Mutating a nanobody against an acyl carrier protein

The target was the acyl carrier protein of Flavilitoribacter nigricans: MPLGDRYFNHSTMNRPEIAAAVQQIIMDHFKVSSKKFSWNDPLEMLNSDFRILGHLVYLEKLLAQHFGKPIHLIENIGAAHCTASDIVDIIVD

The starting nanobody, numbered sequentially along its chain, was: QVQLQESGGGLVQAGGSLRLSCAASGTINDDFIVGWYRQAPGKEREFVAAILSRGTRIYADSVKGRFTISRDNAKNTVYLQMNSLKPEDTAVYYCAVFDRSFDSPDEGNYWGQGTQVTVSS

The two are predicted to dock like this:
Amino acid sequence: MPLGDRYFNHSTMNRPEIAAAVQQIIMDHFKVSSKKFSWNDPLEMLNSDFRILGHLVYLEKLLAQHFGKPIHLIENIGAAHCTASDIVDIIVD
Amino acid sequence: QVQLQESGGGLVQAGGSLRLSCAASGTINDDFIVGWYRQAPGKEREFVAAILSRGTRIYADSVKGRFTISRDNAKNTVYLQMNSLKPEDTAVYYCAVFDRSFDSPDEGNYWGQGTQVTVSS
């Protein structure tokens, strides 16, 4: 039951699964290598494009598509100092 | 396609005020994020203010309480009211519009040509 499983998986993902998805989305869509990736650096240190709200908004869109719910990074964290760890915290809550 | 044209920049004494305007050639609807950035010589372009697609207004800490972003949908125009200006506000100010309908980070990002704001002591 592909649709049912996909929906159920969105509802029951644990923190390690959420973190892995966040990392993979950032690495794949923003060209961040595994060597450069960091949970605690501001996203702009991983890729300077994150200084531009359009790129953060695109990340919000990707996260919302993956997790099946709205993700509001900019409103909760602000533009300048968001980290990958902050994103996981928002999604878990 | 959205084309943006800023106006209202100029020379002003510290403590003064300016209002920047950004006229858009295409329709700016509620799904677009609109904002202002600035760039001083030798520095990276930095965020100033934005109106998010949900209507929330956000500001950089350095301008909060002094600058106000607004939009007039009937005039297809975005404004930045800048009060209590300081010499460190001196920069080229850019209007930006971000169209969320694109599936690429490189598409749907529209920028104006910039307007110079110079704040003298």

All structures and binding effects were computed, not measured.

The first step was Ser104Gly in the binder's CDR3, where the serine only grazed target Tyr58. According to the prediction, the variant bound about as well as the parent, which was retained. Binder Asp106 gained a hydrogen bond to target His55, while binder Asp103 lost its backbone hydrogen bond to Tyr58, perhaps an even trade.

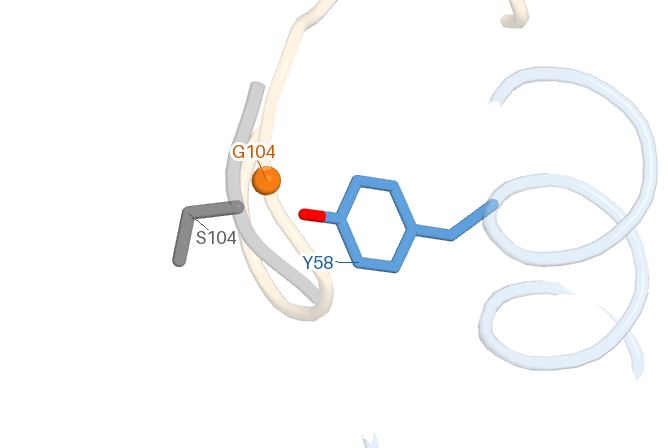
Ser104Gly beside target Tyr58, with the old side chain gray, the new one orange and target residues blue. Each close-up shows one of several predicted models, with close polar atoms joined by dashes; a bond that most other predictions lack is treated as absent in the text.

Ala50Val/Ser104Phe changed a CDR2 alanine that brushed target Leu53 and the serine near target Tyr58. Predicted engagement was severely impaired, and the pair was dropped. No reliable pose emerged, so crowding by either larger side chain remained a guess.

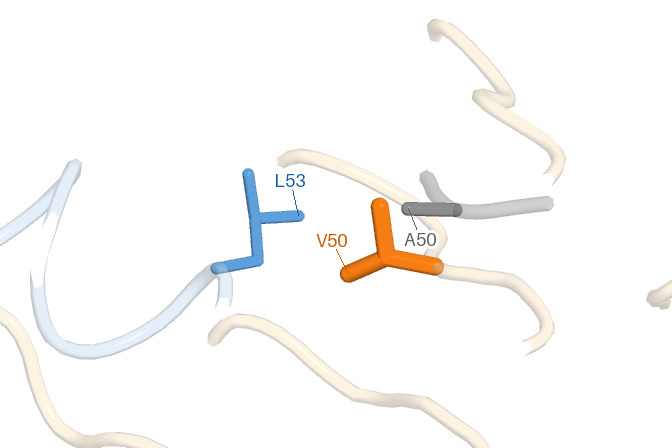
Ala50Val beside target Leu53.

Ser101Pro/Asp103Tyr was examined next, in CDR3. Ser101 lightly touched target Lys61, while Asp103 formed a salt bridge with that lysine and a backbone hydrogen bond to target Tyr58. Modelled binding was diminished, and the parent stayed. The complex could not be placed with confidence, but tyrosine cannot form the salt bridge, and proline may have constrained the loop.

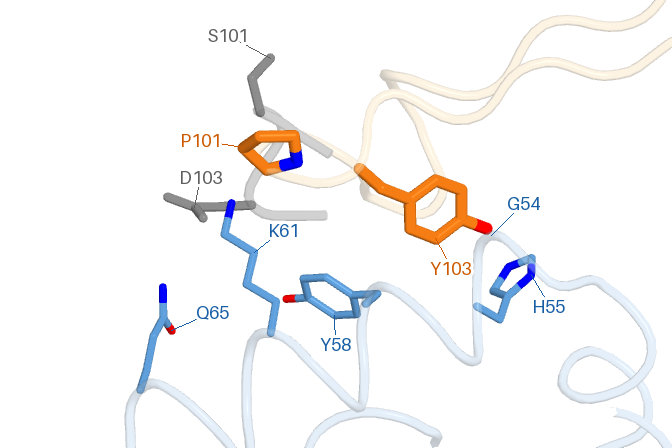
Ser101Pro/Asp103Tyr laid onto the parent's pose, with target Gly54, His55, Tyr58, Lys61 and Gln65.

Ile33Glu/Ser101Ala replaced a CDR1 isoleucine resting on target Val57 and the serine near target Lys61. Predicted affinity came out roughly even, so the parent was unchanged. Glu33 still lay against Val57, presumably through its methylene groups, Ala101 stayed marginal, and binder Leu52 picked up target Leu53. Neither original side chain seemed essential.

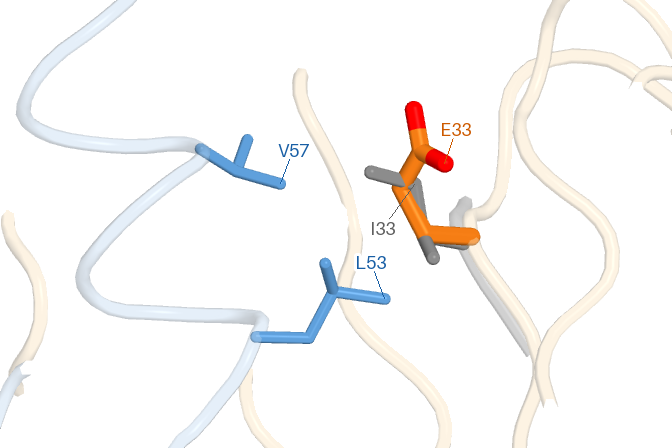
Ile33Glu with target Leu53 and Val57.

Phe98Pro/Ser101Tyr altered the CDR3 ring that covered target Ile52, Leu53 and Gly54, along with the serine near target Lys61. The variant was computed to fall far behind the parent and was discarded. It gave no trustworthy pose. Losing the ring's hydrophobic surface was a plausible cause, though Tyr101 could have contributed.

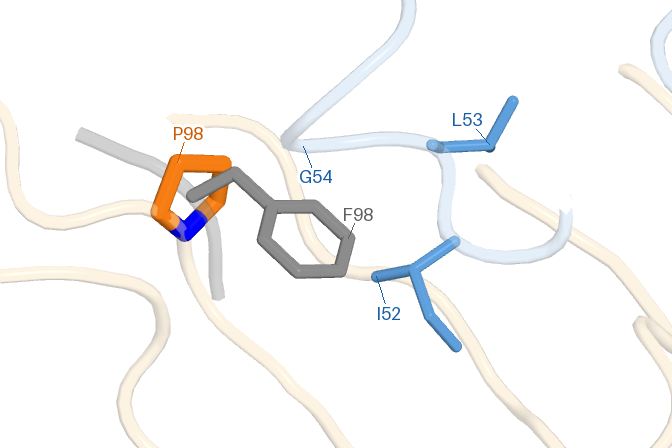
Phe98Pro laid onto the parent's pose, with target Ile52, Leu53 and Gly54.

Arg54Ala shortened a CDR2 arginine that lay against target His72 and Glu75 and formed a salt bridge with the latter. Afterwards the binder likely bound much as before, and the parent was kept. Ala54 made no persistent contact, suggesting that the arginine contributed little overall, perhaps because water competes well for such charges.

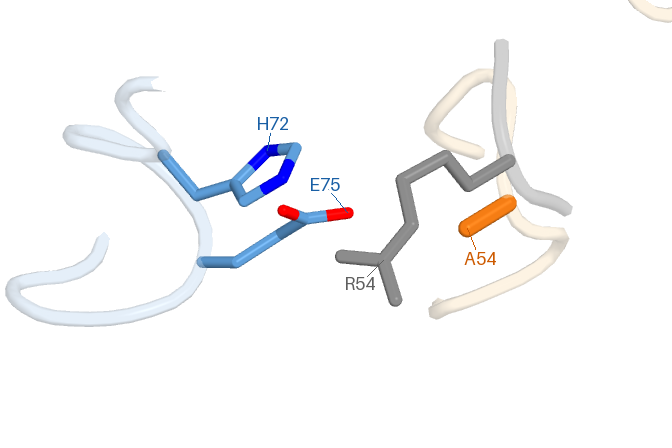
Arg54Ala with target His72 and Glu75.

Thr56Lys/Ser101Asp changed a CDR2 threonine that leaned on and hydrogen-bonded to target Glu75, plus the serine near target Lys61. According to the prediction, this variant bound better, and it became the parent. Lys56 hydrogen-bonded to the backbone of Glu75, while Asp101 only skimmed Lys61. Each new charge sat near an opposite one, which may have helped even without a salt bridge, but their effects were not separated.

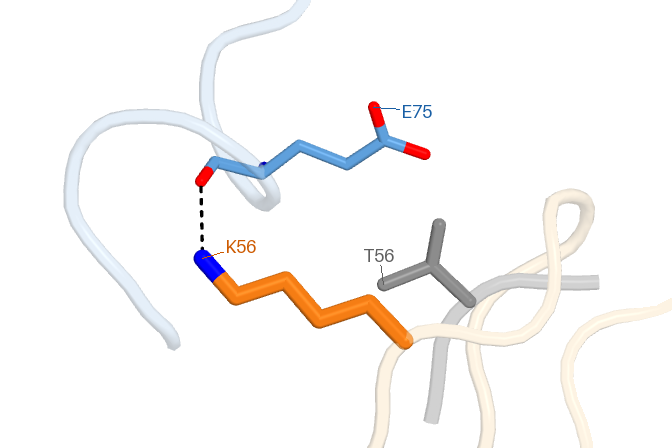
Thr56Lys beside target Glu75.

Phe102Ala removed a CDR3 ring from a residue that held target Lys61 through a backbone hydrogen bond. Predicted engagement was greatly enhanced, and the mutation was carried forward. Ala102 kept that bond, and binder Asp101 added its own backbone hydrogen bond to Lys61. The ring had made no notable contact, and its removal probably let the loop settle around the lysine.

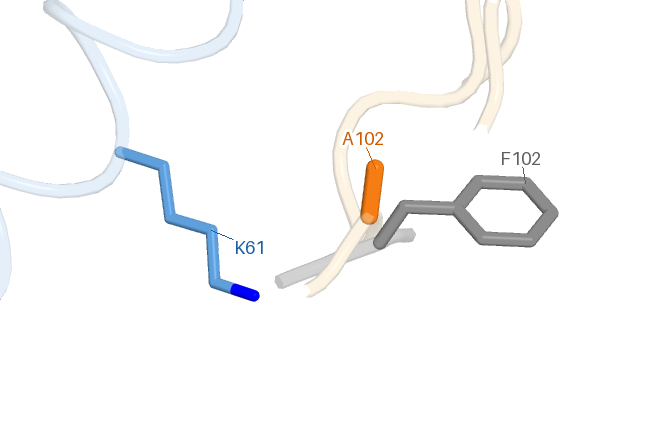
Phe102Ala beside target Lys61.

The next step examined Phe98Trp/Asp106Gln in CDR3. Phe98 covered target Ile52, Leu53 and Gly54, and in this parent Asp106 hydrogen-bonded to target His55. Computed binding was diminished, and neither mutation was kept. Trp98 no longer packed on Ile52, and Gln106 hardly reached His55. Either loss might have outweighed a new hydrogen bond from binder Tyr37 to the backbone of target Arg51.

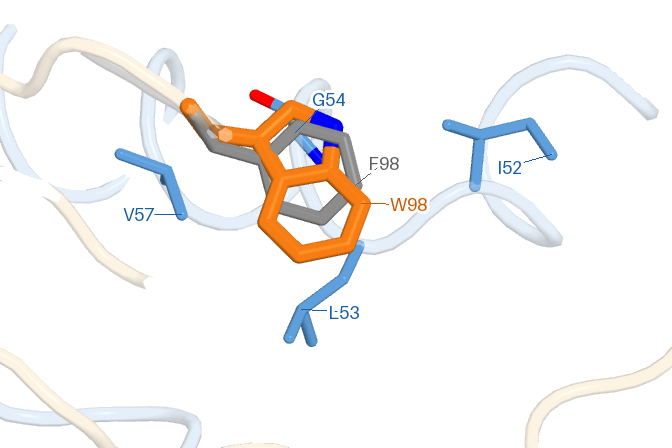
Phe98Trp with target Ile52, Leu53, Gly54 and Val57.

Ser104Gly/Asp106Thr replaced the serine grazing target Tyr58 and the aspartate bonded to target His55. Predicted affinity came out ahead, making this the new parent. Both new residues touched the target only lightly, but binder Pro105, between them, now also packed on target Phe30. Binder Ile33 loosened from target Val57, and binder Asp103 lost its backbone bond to Tyr58. The pair may have reseated the proline. Glycine alone had been neutral in the starting design, so the gain probably depended on Thr106 or the intervening mutations.

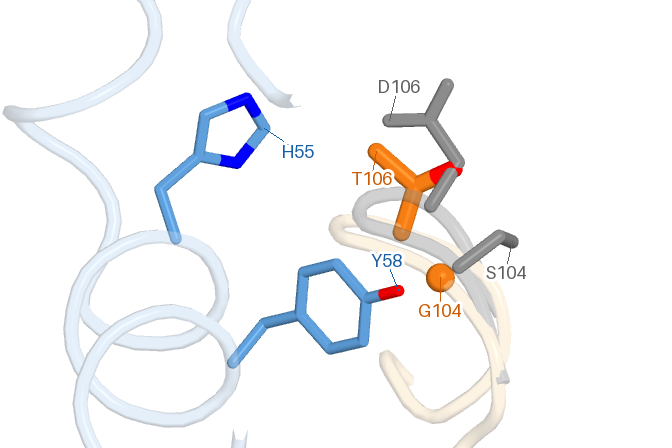
Ser104Gly/Asp106Thr with target His55 and Tyr58.

Leu52Gln changed a CDR2 leucine lying against target Ile74 and Glu75. The variant was expected to fall behind the parent and was set aside. Gln52 scarcely touched either residue, although binder Ile58 now packed on Ile74 and binder Arg100 formed a salt bridge with target Glu60. A polar amide was probably a poor substitute for leucine against the greasy Ile74 side chain.

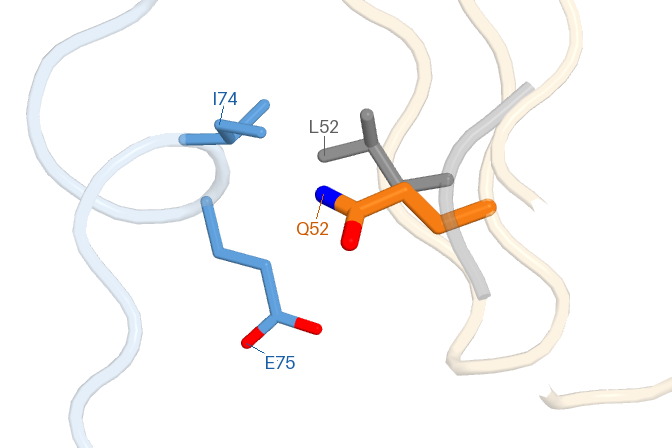
Leu52Gln with target Ile74 and Glu75.

Lys56Tyr/Ala102Ile replaced two hydrogen-bonding residues, one bound to the backbone of target Glu75 and the other, through its own backbone, to target Lys61. The binder then likely bound far more loosely, and the parent stood. Tyr56 merely rested on Glu75, and binder Arg54 lost its salt bridge there. Both backbone bonds to Lys61, from binder positions 101 and 102, disappeared, although binder Arg100 paired with target Glu60. This fitted a preference for a small residue at 102, without clearing Tyr56.

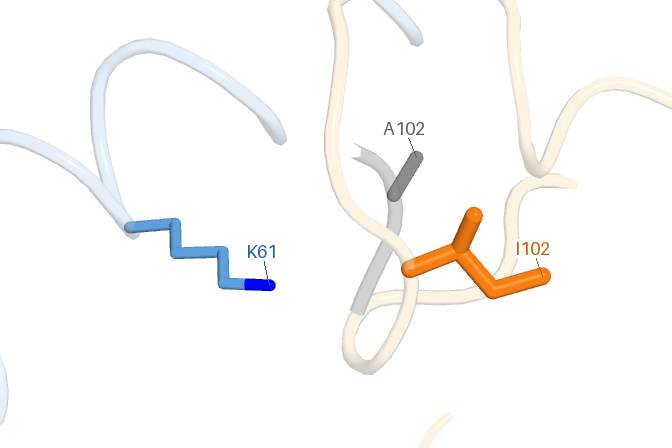
Ala102Ile beside target Lys61.

Ala50Leu/Arg100His changed the alanine near target Leu53 and a CDR3 arginine that packed on target Val57. According to the prediction, the variant bound much worse, and it was dropped. Leu50 and binder Ile33 now pressed on Leu53, while the binder's framework Phe47 lost it, and His100 only brushed Val57 and target Lys61. Extra bulk at 50 may have displaced a better contact, and histidine may have lacked the arginine's reach.

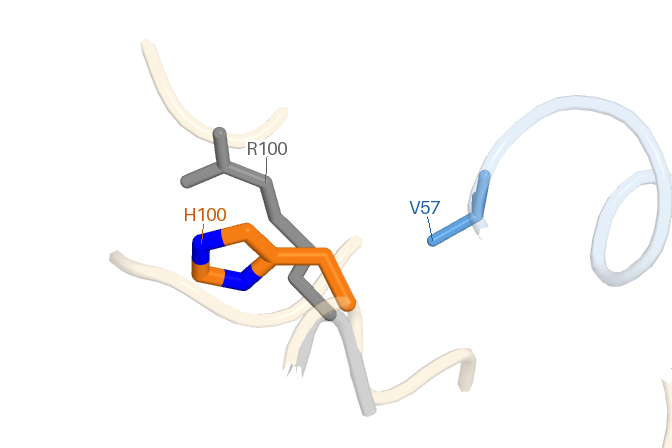
Arg100His beside target Val57.

Lys56Ser/Gly104Ser exchanged the lysine bonded to the backbone of target Glu75 and the glycine near target Tyr58. Engagement was predicted to be impaired, so the parent remained. Ser56 made only faint contact with Glu75, while Ser104 stayed peripheral and binder Asp103 regained its backbone bond to Tyr58. The lost lysine bond was a plausible cause, though the glycine may also have mattered in this loop.

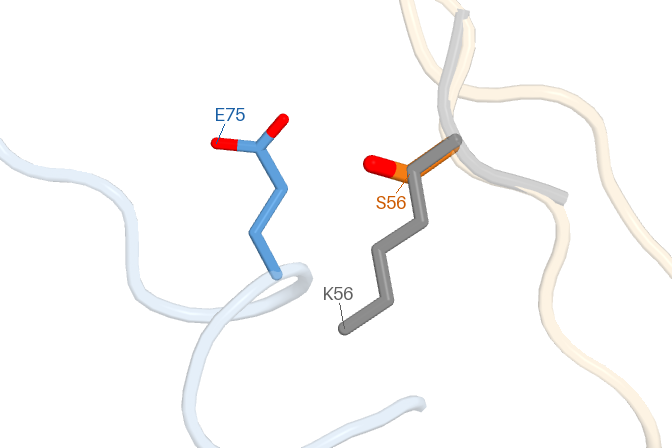
Lys56Ser beside target Glu75.

Ile33Glu/Phe98Arg was then examined. By now Ile33 only skimmed target Leu53, Val57 and Ile74, while Phe98 still covered target Ile52, Leu53 and Gly54. Modelled binding was sharply diminished, and the pair was rejected. Both new residues lay on Val57, and Arg98 kept Gly54 but left Ile52 and Leu53. Binder Phe47 lost Leu53, binder Arg100 lost Val57, and binder Asp103 traded its salt bridge with target Lys61 for a hydrogen bond to target Tyr58. Since Glu33 had been tolerated earlier, putting a charge on the hydrophobic patch at 98 was the likelier cause.

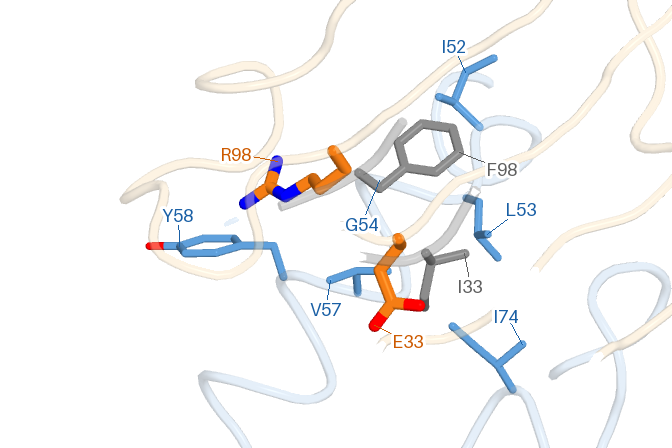
Ile33Glu/Phe98Arg with target Ile52, Leu53, Gly54, Val57, Tyr58 and Ile74.

Phe98Tyr/Thr106Phe altered the same ring over target Ile52, Leu53 and Gly54, plus the threonine grazing target His55. Predicted affinity came out far behind, leaving the parent in place. Tyr98 sat on Gly54 and target Val57, away from Ile52 and Leu53. Phe106 packed on His55 and binder Ile33 returned to Val57, but target Lys61 lost its bonds to binder Asp101 and Asp103. Either the hydroxyl or the added ring could have shifted CDR3.

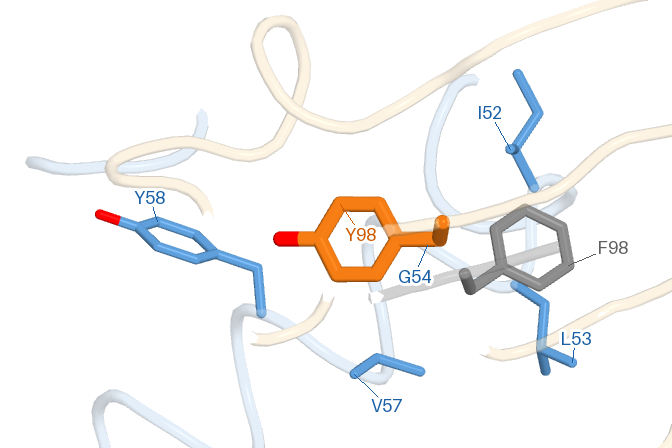
Phe98Tyr with target Ile52, Leu53, Gly54, Val57 and Tyr58.

Arg100Phe/Asn109His changed the arginine on target Val57 and a CDR3 asparagine at the fringe of target Ile52 and Gly54. The variant was computed to trail the parent by a wide margin and was not kept. Phe100 and binder Ile33 packed on Val57, and His109 on Gly54 and target His55, but binder Pro105 lost its packing on His55 and target Phe30. The histidine may have intruded on the proline's site, although Phe100 was not tested separately.

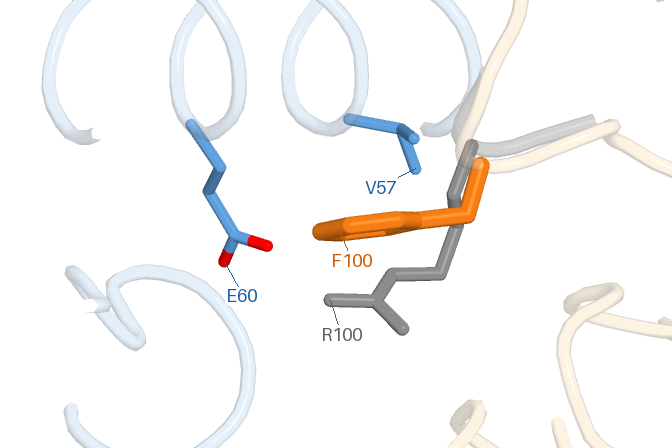
Arg100Phe with target Val57 and Glu60.

Ile58Gly/Gly104Glu replaced a CDR2 isoleucine lightly touching target Ile74 and Ala79, and the glycine near target Tyr58. Afterwards the binder likely bound much more weakly, and the parent was retained. Gly58 made no lasting contact, and Glu104 remained marginal. Binder Ile33 regained target Val57, but binder Phe47, Arg54 and Pro105 lost their packing on target Ala79, His72 and Phe30, respectively. The isoleucine may have supported its neighbours, or the glutamate may have disturbed CDR3.

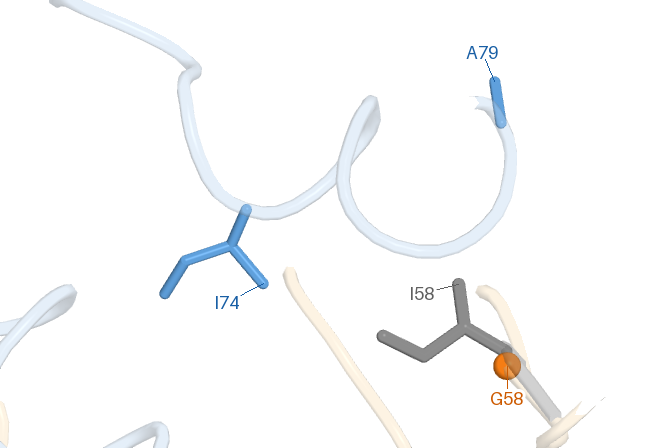
Ile58Gly with target Ile74 and Ala79.

The best design carried Thr56Lys/Ser101Asp/Phe102Ala/Ser104Gly/Asp106Thr. It had a confidently modelled interface and was predicted to bind far better than the start. Its sequence was: QVQLQESGGGLVQAGGSLRLSCAASGTINDDFIVGWYRQAPGKEREFVAAILSRGKRIYADSVKGRFTISRDNAKNTVYLQMNSLKPEDTAVYYCAVFDRDADGPTEGNYWGQGTQVTVSS

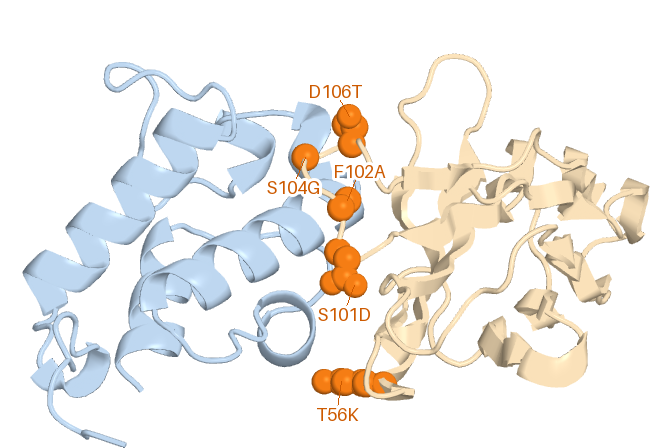
The final complex, with the target pale blue, the binder pale orange and side chains differing from the start as orange spheres.

The predictions favored hydrophobic cover for target Ile52 and Leu53, supplied by binder Phe98 with framework Tyr37, Phe47 and Trp111. Tyr37 also bonded to the Leu53 backbone, and binder Glu44 paired with target Arg51. Along the target's helical surface, they favored Arg100 on Val57, Pro105 against His55, Tyr58 and nearby Phe30, and a CDR3 that held Lys61 through the Asp103 carboxylate and the backbones of Asp101 and a small Ala102, with Gly104 and Thr106 flanking the proline. At target Ile74 and Glu75, they favored a nonpolar binder Leu52 and a Lys56 able to reach the backbone, whereas the Arg54 salt bridge had seemed dispensable in the starting design.

The clearest things to avoid, from single mutations, were an aromatic ring at binder position 102 and a polar amide at 52. On the weaker evidence of pairs, the predictions also disfavored replacing Phe98, Arg100 or Asp103, stripping Ile58, and adding bulk at 50, 104, 106 or 109. New contacts did not pay when they came at the cost of those to target Ile52, Leu53, His55 or Lys61.